The target is a universal stress protein from Bacillaceae.

Target sequence: MIIMYKNILVPIDGSDGSRQALAIGTDLAKKDEAELTVVLVNEEMVMPSYRAGYPISGQHPGVLEKDLRQADASVERHQEFLSEAKSDVQTRHPKVTTQLLEGEPAHSICEYAERKDMDIIVIGSRGLSGLKKLVLGSVSQKVVSHANCPVLVAK

Starting minibinder: DDEIRRIVELLDEYGASIAFLKLDGKEVYIVKDPDGNYIVRVFQEKDGRVRKLKAIIEKKESLIEFLRVLRELRELSQ

Structure prediction before any mutation:
Amino acid sequence: MIIMYKNILVPIDGSDGSRQALAIGTDLAKKDEAELTVVLVNEEMVMPSYRAGYPISGQHPGVLEKDLRQADASVERHQEFLSEAKSDVQTRHPKVTTQLLEGEPAHSICEYAERKDMDIIVIGSRGLSGLKKLVLGSVSQKVVSHANCPVLVAK
Amino acid sequence: DDEIRRIVELLDEYGASIAFLKLDGKEVYIVKDPDGNYIVRVFQEKDGRVRKLKAIIEKKESLIEFLRVLRELRELSQ
């Protein structure tokens, strides 16, 4: 009769749509006594050779150091954003965790959801209001197309 | 099957515009239009062919029954 979700995934990006998705996901997690996982995807990737551990030529050590500092600052900024989101959610639902993902958003979200056996993804739509402007963003459209669990798109 | 009912009830409860689920190899998209009807789009790829179905359903219980029947179909063009 009643399906009780156990693992709910909410991707966020700071947009109004993602805030709505988080509110819905939090309420659902509270009602089902589920684990809520909030993810943020860091798209500020350094070039593949840098991220794969391949050194830039030794002729440019200052460039490598600058890239490492920028990558660290980016991670810290994204972790801080997640921490604030977690703090907001915890007042209503303490069974919340956060995870910073790296890479292309839709792929990262769908891969994480499958690997962690998420029961449902609650994700926001983009660039919509009114009747004629209800359009999925590129990330949410790709998540809907590739997810192996139900997806609820908040408006 | 309670999963179908649950996702349909979420669509009503939270005002979400689109619910997506997979039913035995069929991709199902459900939206509630401004008039309160359920617009259902179904896609199935089988034997290299893509089959499509669109339904407009007024009542929640009819939608749930439609989805249950849909899950048991082997091909949409039946």

Every structure and outcome here was predicted by a model, and none was measured in an experiment.

The first trial changed F to K at position 20, on the binder's first strand. F20 had rested against the target's V144 and V151, pairing with V151 through backbone hydrogen bonds. With lysine introduced, the predicted complex was far tighter, and this became the working design. K20 kept the pairing and the V144 contact while adding hydrogen bonds to the backbone of target V144 and A147. Lysine probably suits this spot because its hydrocarbon stem can lie against valine while its amine reaches exposed carbonyls at the end of a helix.

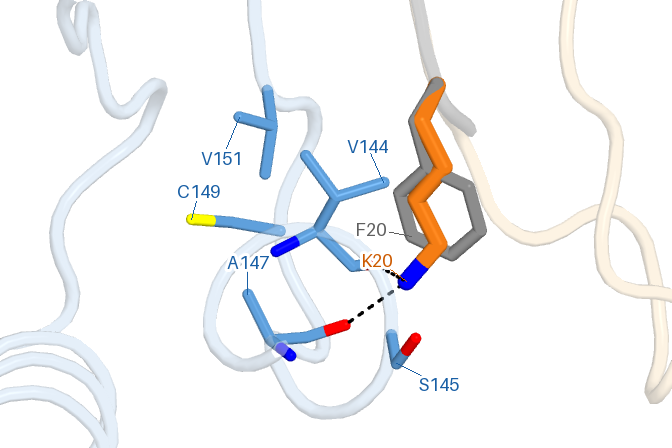
F to K at binder position 20 near target V144, A147 and V151, with the old side chain gray, the new one orange and the target blue. The close-ups each come from a single predicted structure, whose polar contacts are dashed; some don't hold up in repeat predictions, and the text doesn't count them.

Trial 2 combined G to T at position 15 with S to Y at position 17. G15, in a loop, had grazed the target's K155, and S17, on the first strand, had paired with target V153. The variant was predicted to engage the target less strongly than the working design did, and was dropped. T15 hydrogen-bonded to target Q20 and K155, while Y17 spread across S125, V153, A154 and K155. These added contacts don't explain the loss, though either larger residue may have strained the local backbone.

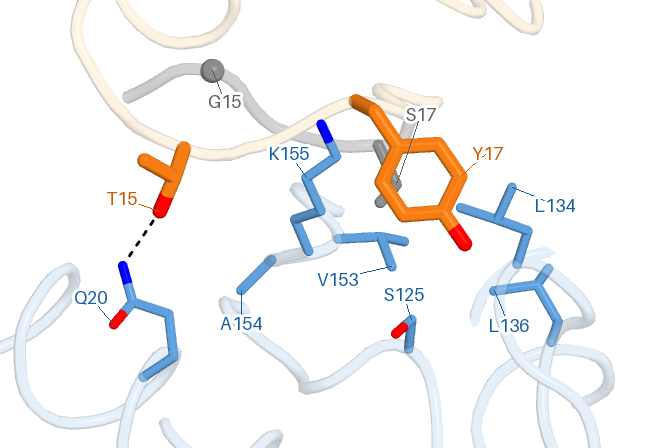
G to T at 15 and S to Y at 17, near target Q20, S125, V153 and K155.

Trial 3 made R to K at position 6 and K to R at position 20. R6, on the first helix, had touched the target's I2, I3 and Y5 and formed a salt bridge with D32, while K20 had bonded to the target backbone. The variant lost predicted affinity and was set aside. Both replacements kept the main polar contacts, but the binder's L10 left target Y5 and its Y14 lost a hydrogen bond to K31. Side-chain shape may matter as well as charge, though neither edit was tested alone.

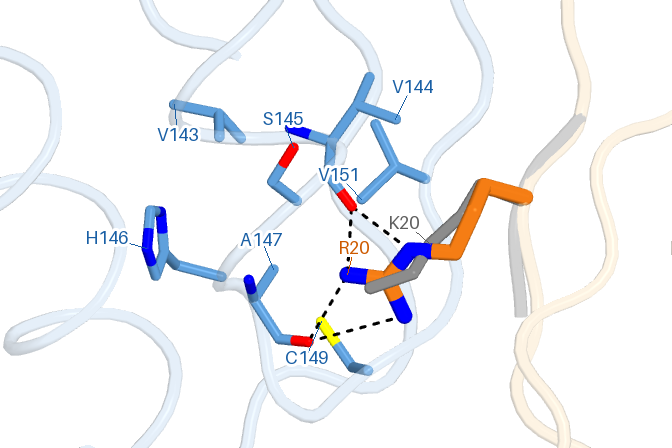
K to R at 20, near target V144, A147 and V151.

Trial 4 paired E to V at position 9 with K to F at position 20. E9, on the first helix, had only brushed the target's I2, whereas K20 had reached the backbone of V144 and A147. Predicted affinity decreased sharply, so the working design stood. V9 made no lasting contact, and F20 could not supply lysine's side-chain hydrogen bonds. Since this reversed the first trial, position 20 was the likely cause.

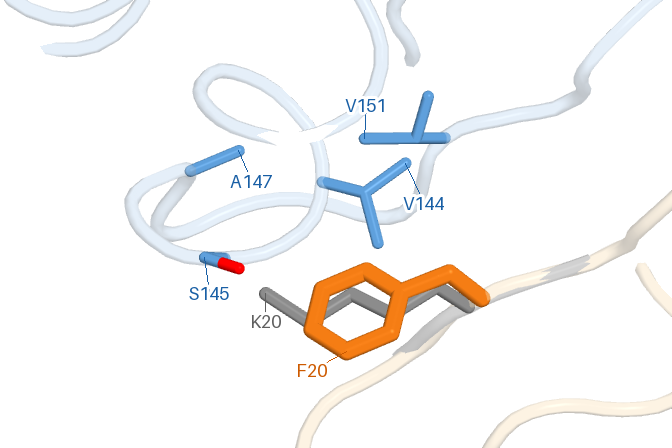
K to F at 20, near target V144, A147 and V151.

Trial 5 changed L to V at position 21 and Y to D at position 29. L21, on the first strand, had leaned on the target's P150, and Y29, on the second, on V144. With both edits, the modelled complex was much weaker, and they were discarded. V21 still reached P150, but D29 hardly met V144. Trading an aromatic ring for a short, charged group beside valine plausibly hurt, although V21 may have contributed.

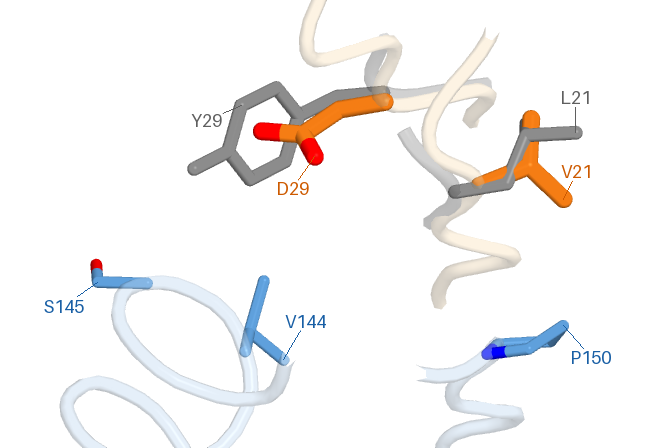
L to V at 21 and Y to D at 29, near target P150 and V144.

Trial 6 tried I to L at position 7, on the first helix, where isoleucine had skimmed the target's Y5, I120, P150 and L152. The variant was predicted to engage the target about as strongly as the working design, which stayed in place. L7 settled against P150, suggesting that this hydrophobic patch accepts either shape.

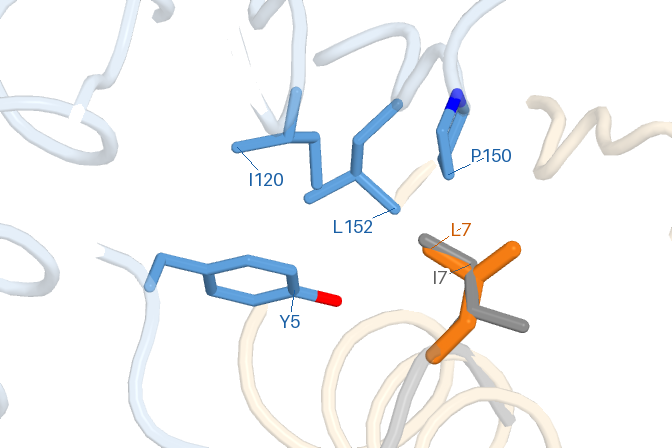
I to L at 7, near target Y5, I120, P150 and L152.

Trial 7 made E to Q at position 3, where the glutamate on the first helix had lain against the target's P150. The variant roughly kept its predicted affinity and was not adopted. Q3 only grazed target I3 and P150, so neither the charge nor the closer contact seemed important.

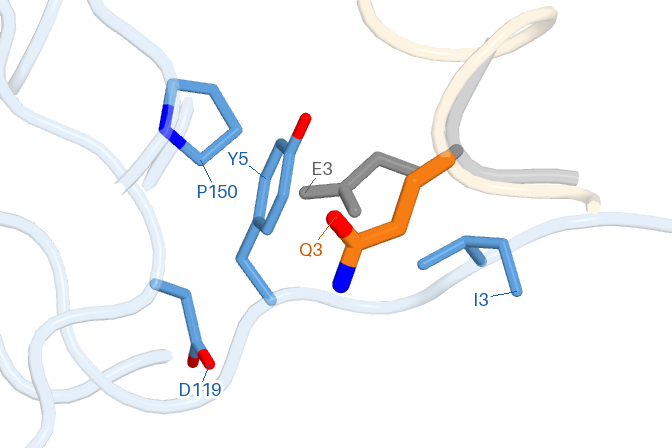
E to Q at 3, near target I3 and P150.

Trial 8 changed Y to E at position 14, on the first helix. The tyrosine had sat against the target's I24 and D27 and hydrogen-bonded to D27 and K31. Predicted affinity decreased steeply, and the edit was rejected. E14 found no stable partner. It probably failed to replace the ring's packing, and its negative charge was a poor match for D27.

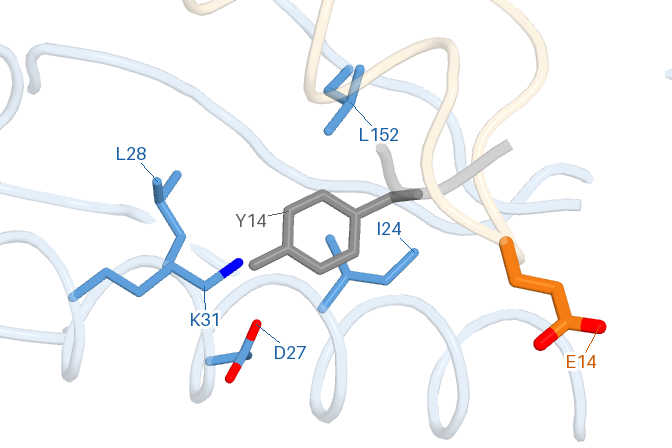
Y to E at 14, near target I24, D27 and K31.

Trial 9 introduced A to W at position 19, on the first strand, where alanine had lightly touched the target's V151 and L152. With tryptophan there, the predicted complex was far weaker, and the working design was retained. W19 pressed against target I120 and L152, but the binder's R6 and L10 both lost contact with target Y5. The bulky ring may have wedged the first helix out of its seat.

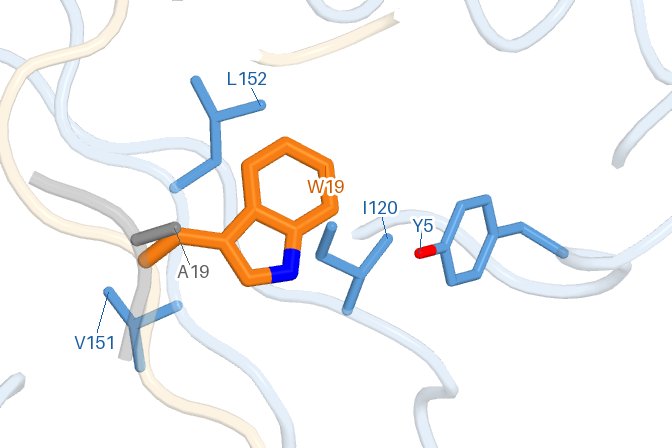
A to W at 19, near target Y5, I120 and L152.

Trial 10 combined I to M at position 18 with P to E at position 34. I18, on the first strand, had touched the target's L136 and paired with V153, while P34, in a loop, had no persistent contact by this stage. The variant was predicted to engage the target more strongly, and both edits entered the working design. M18 kept its hold on V153 and exchanged L136 for L134 and V144, while E34 remained unengaged. Flexible methionine may fit this hydrophobic surface better, but the two edits were not separated.

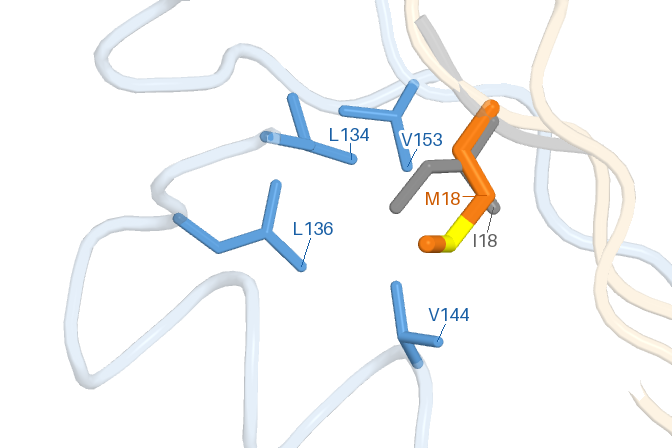
I to M at 18, near target L134, L136, V144 and V153.

Trial 11 made D to G at position 2, near the binder's N-terminus, where aspartate had just brushed the target's I3. The variant kept about the same predicted affinity and was not carried forward. G2 skimmed target M1 and I3, and the binder's E3 and L21 slipped off P150, suggesting that those contacts contributed little.

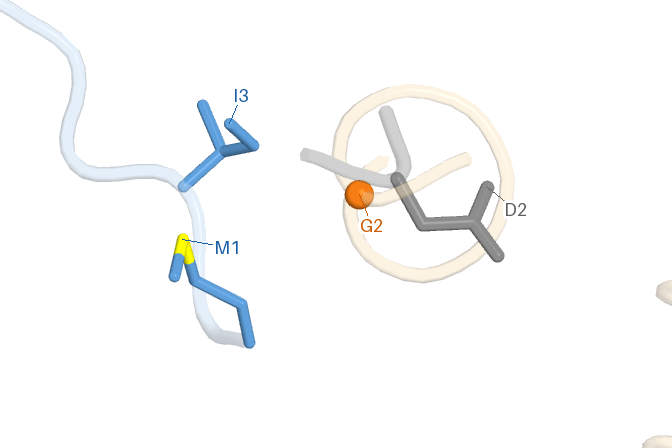
D to G at 2, near target M1 and I3.

Trial 12 paired Y to R at position 14 with E to D at position 27. Y14 had covered the target's I24 and bonded to D27, while the binder's E27, on the second strand, had grazed target S145. Predicted affinity decreased greatly, and both edits were dropped. R14 made only a backbone hydrogen bond to target K155, and the new aspartate had no steady partner. Together with trial 8, this pointed to the lost tyrosine, since even a positive charge failed to engage the target's D27.

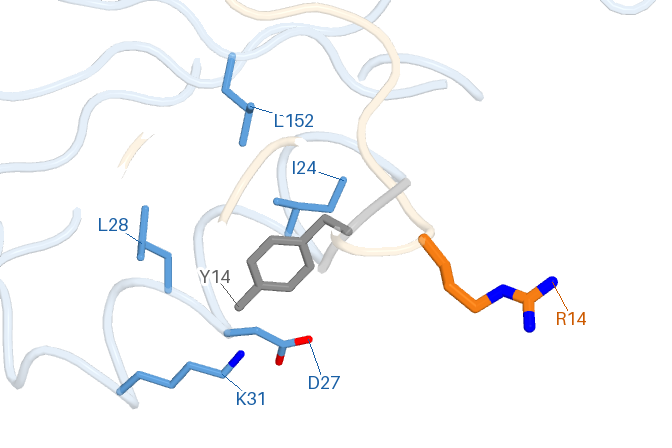
Y to R at 14, near target I24, D27 and K31.

Trial 13 tried S to A at position 17, where serine had touched the target's L134 and paired with V153. With alanine introduced, the predicted complex was essentially no tighter or weaker, so serine stayed. A17 preserved those contacts and also touched target K155. The backbone pairing apparently mattered more than the hydroxyl.

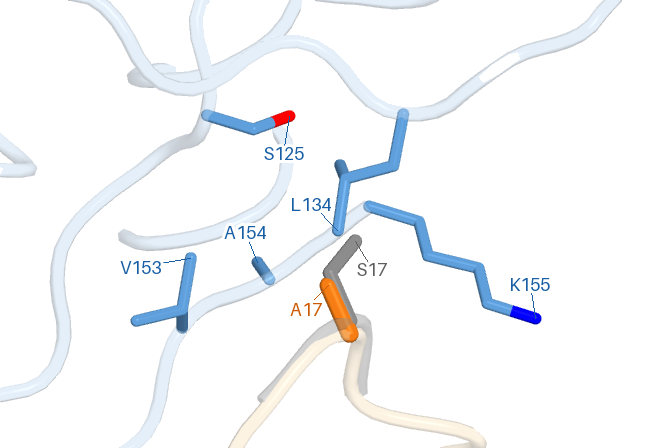
S to A at 17, near target L134, V153 and K155.

Trial 14 combined D to G at position 2 with E to R at position 72. D2 had grazed the target's I3, and E72, on the second helix, had no regular contact. The variant was predicted to engage the target about as strongly as the working design, and was not kept. G2 still grazed I3 and R72 found no partner, so the charge reversal was probably too remote to matter.

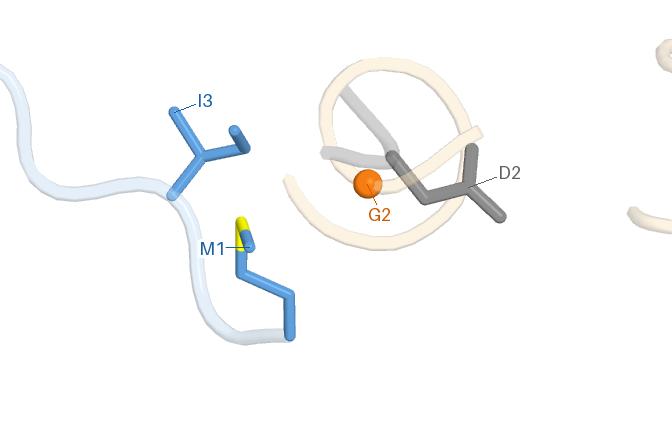
D to G at 2, near target M1 and I3.

Trial 15 made D to G at position 2 and G to N at position 15, loop residues that had skimmed the target's I3 and K155, respectively. The variant approximately kept its predicted affinity, leaving the working design unchanged. Both replacements made the same faint contacts as before, suggesting that position 15 did not strictly need glycine.

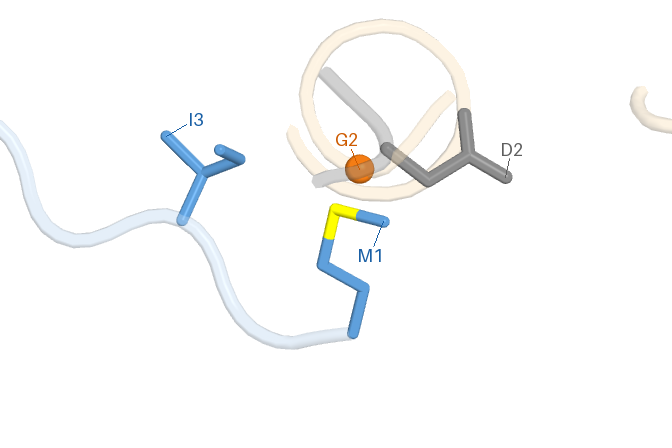
D to G at 2, with target M1 and I3.

Trial 16 revisited I to L at position 7, where isoleucine still lay loosely against the target's Y5, I120, P150 and L152. Predicted affinity was broadly maintained, and the edit was not taken up. L7 again met P150, consistent with a patch that tolerates either side chain.

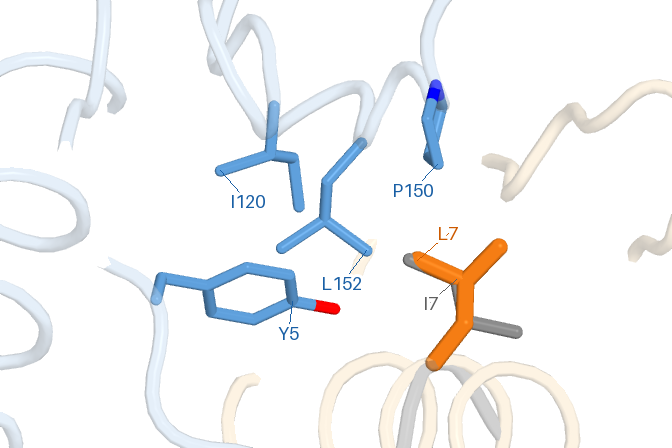
I to L at 7, with target Y5, I120, P150 and L152.

Trial 17 changed E to G at position 3 and E to Q at position 34. E3 had rested on the target's P150, while E34 had no lasting contact. With both edits, the modelled complex was about as tight as before, and neither was retained. G3 merely brushed target I3 and Q34 stayed unengaged, so neither negative charge appeared necessary.

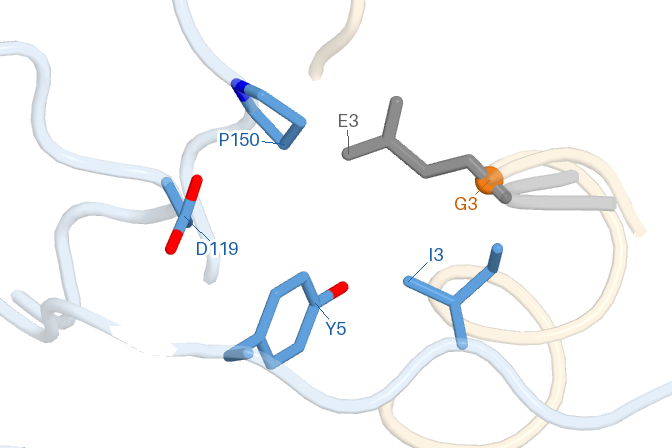
E to G at 3, near target I3 and P150.

The best design overall came from trial 10 and was predicted to bind far more strongly than the start. It carried F to K at position 20, I to M at position 18 and P to E at position 34.

Final sequence: DDEIRRIVELLDEYGASMAKLKLDGKEVYIVKDEDGNYIVRVFQEKDGRVRKLKAIIEKKESLIEFLRVLRELRELSQ

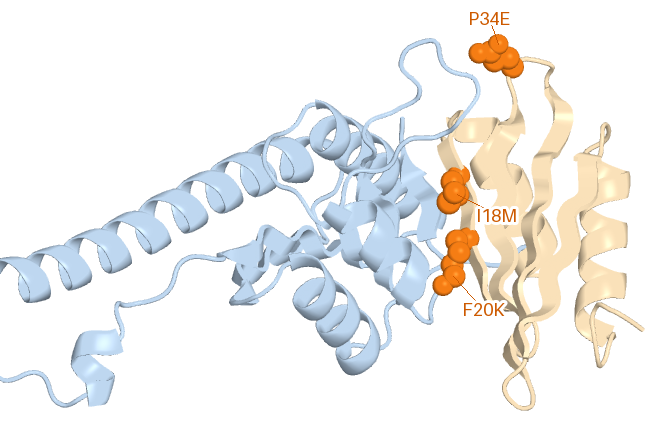
The final complex, with the target pale blue, the binder pale orange and the changed side chains as orange spheres.

The predictions favor a binder whose first strand pairs with the target's V151 and V153. Along that strand, they favor a small residue at 17, a hydrophobic one such as methionine at 18, alanine over tryptophan at 19, and lysine at 20 to reach the backbone of target V144 and A147. On the first helix, they favor tyrosine at 14 against the target's I24 and D27. The binder's R6 salt bridge to target D32, L10 against target Y5, L28 and L152, and Y29 against target V144 also look worth preserving, though none was tested alone.

Binder positions 2, 3, 7, 34 and 72 tolerated the substitutions tried. The changes to avoid are a charged residue at 14, great bulk at 19, phenylalanine at 20 and, less certainly, tyrosine at 17 or aspartate at 29.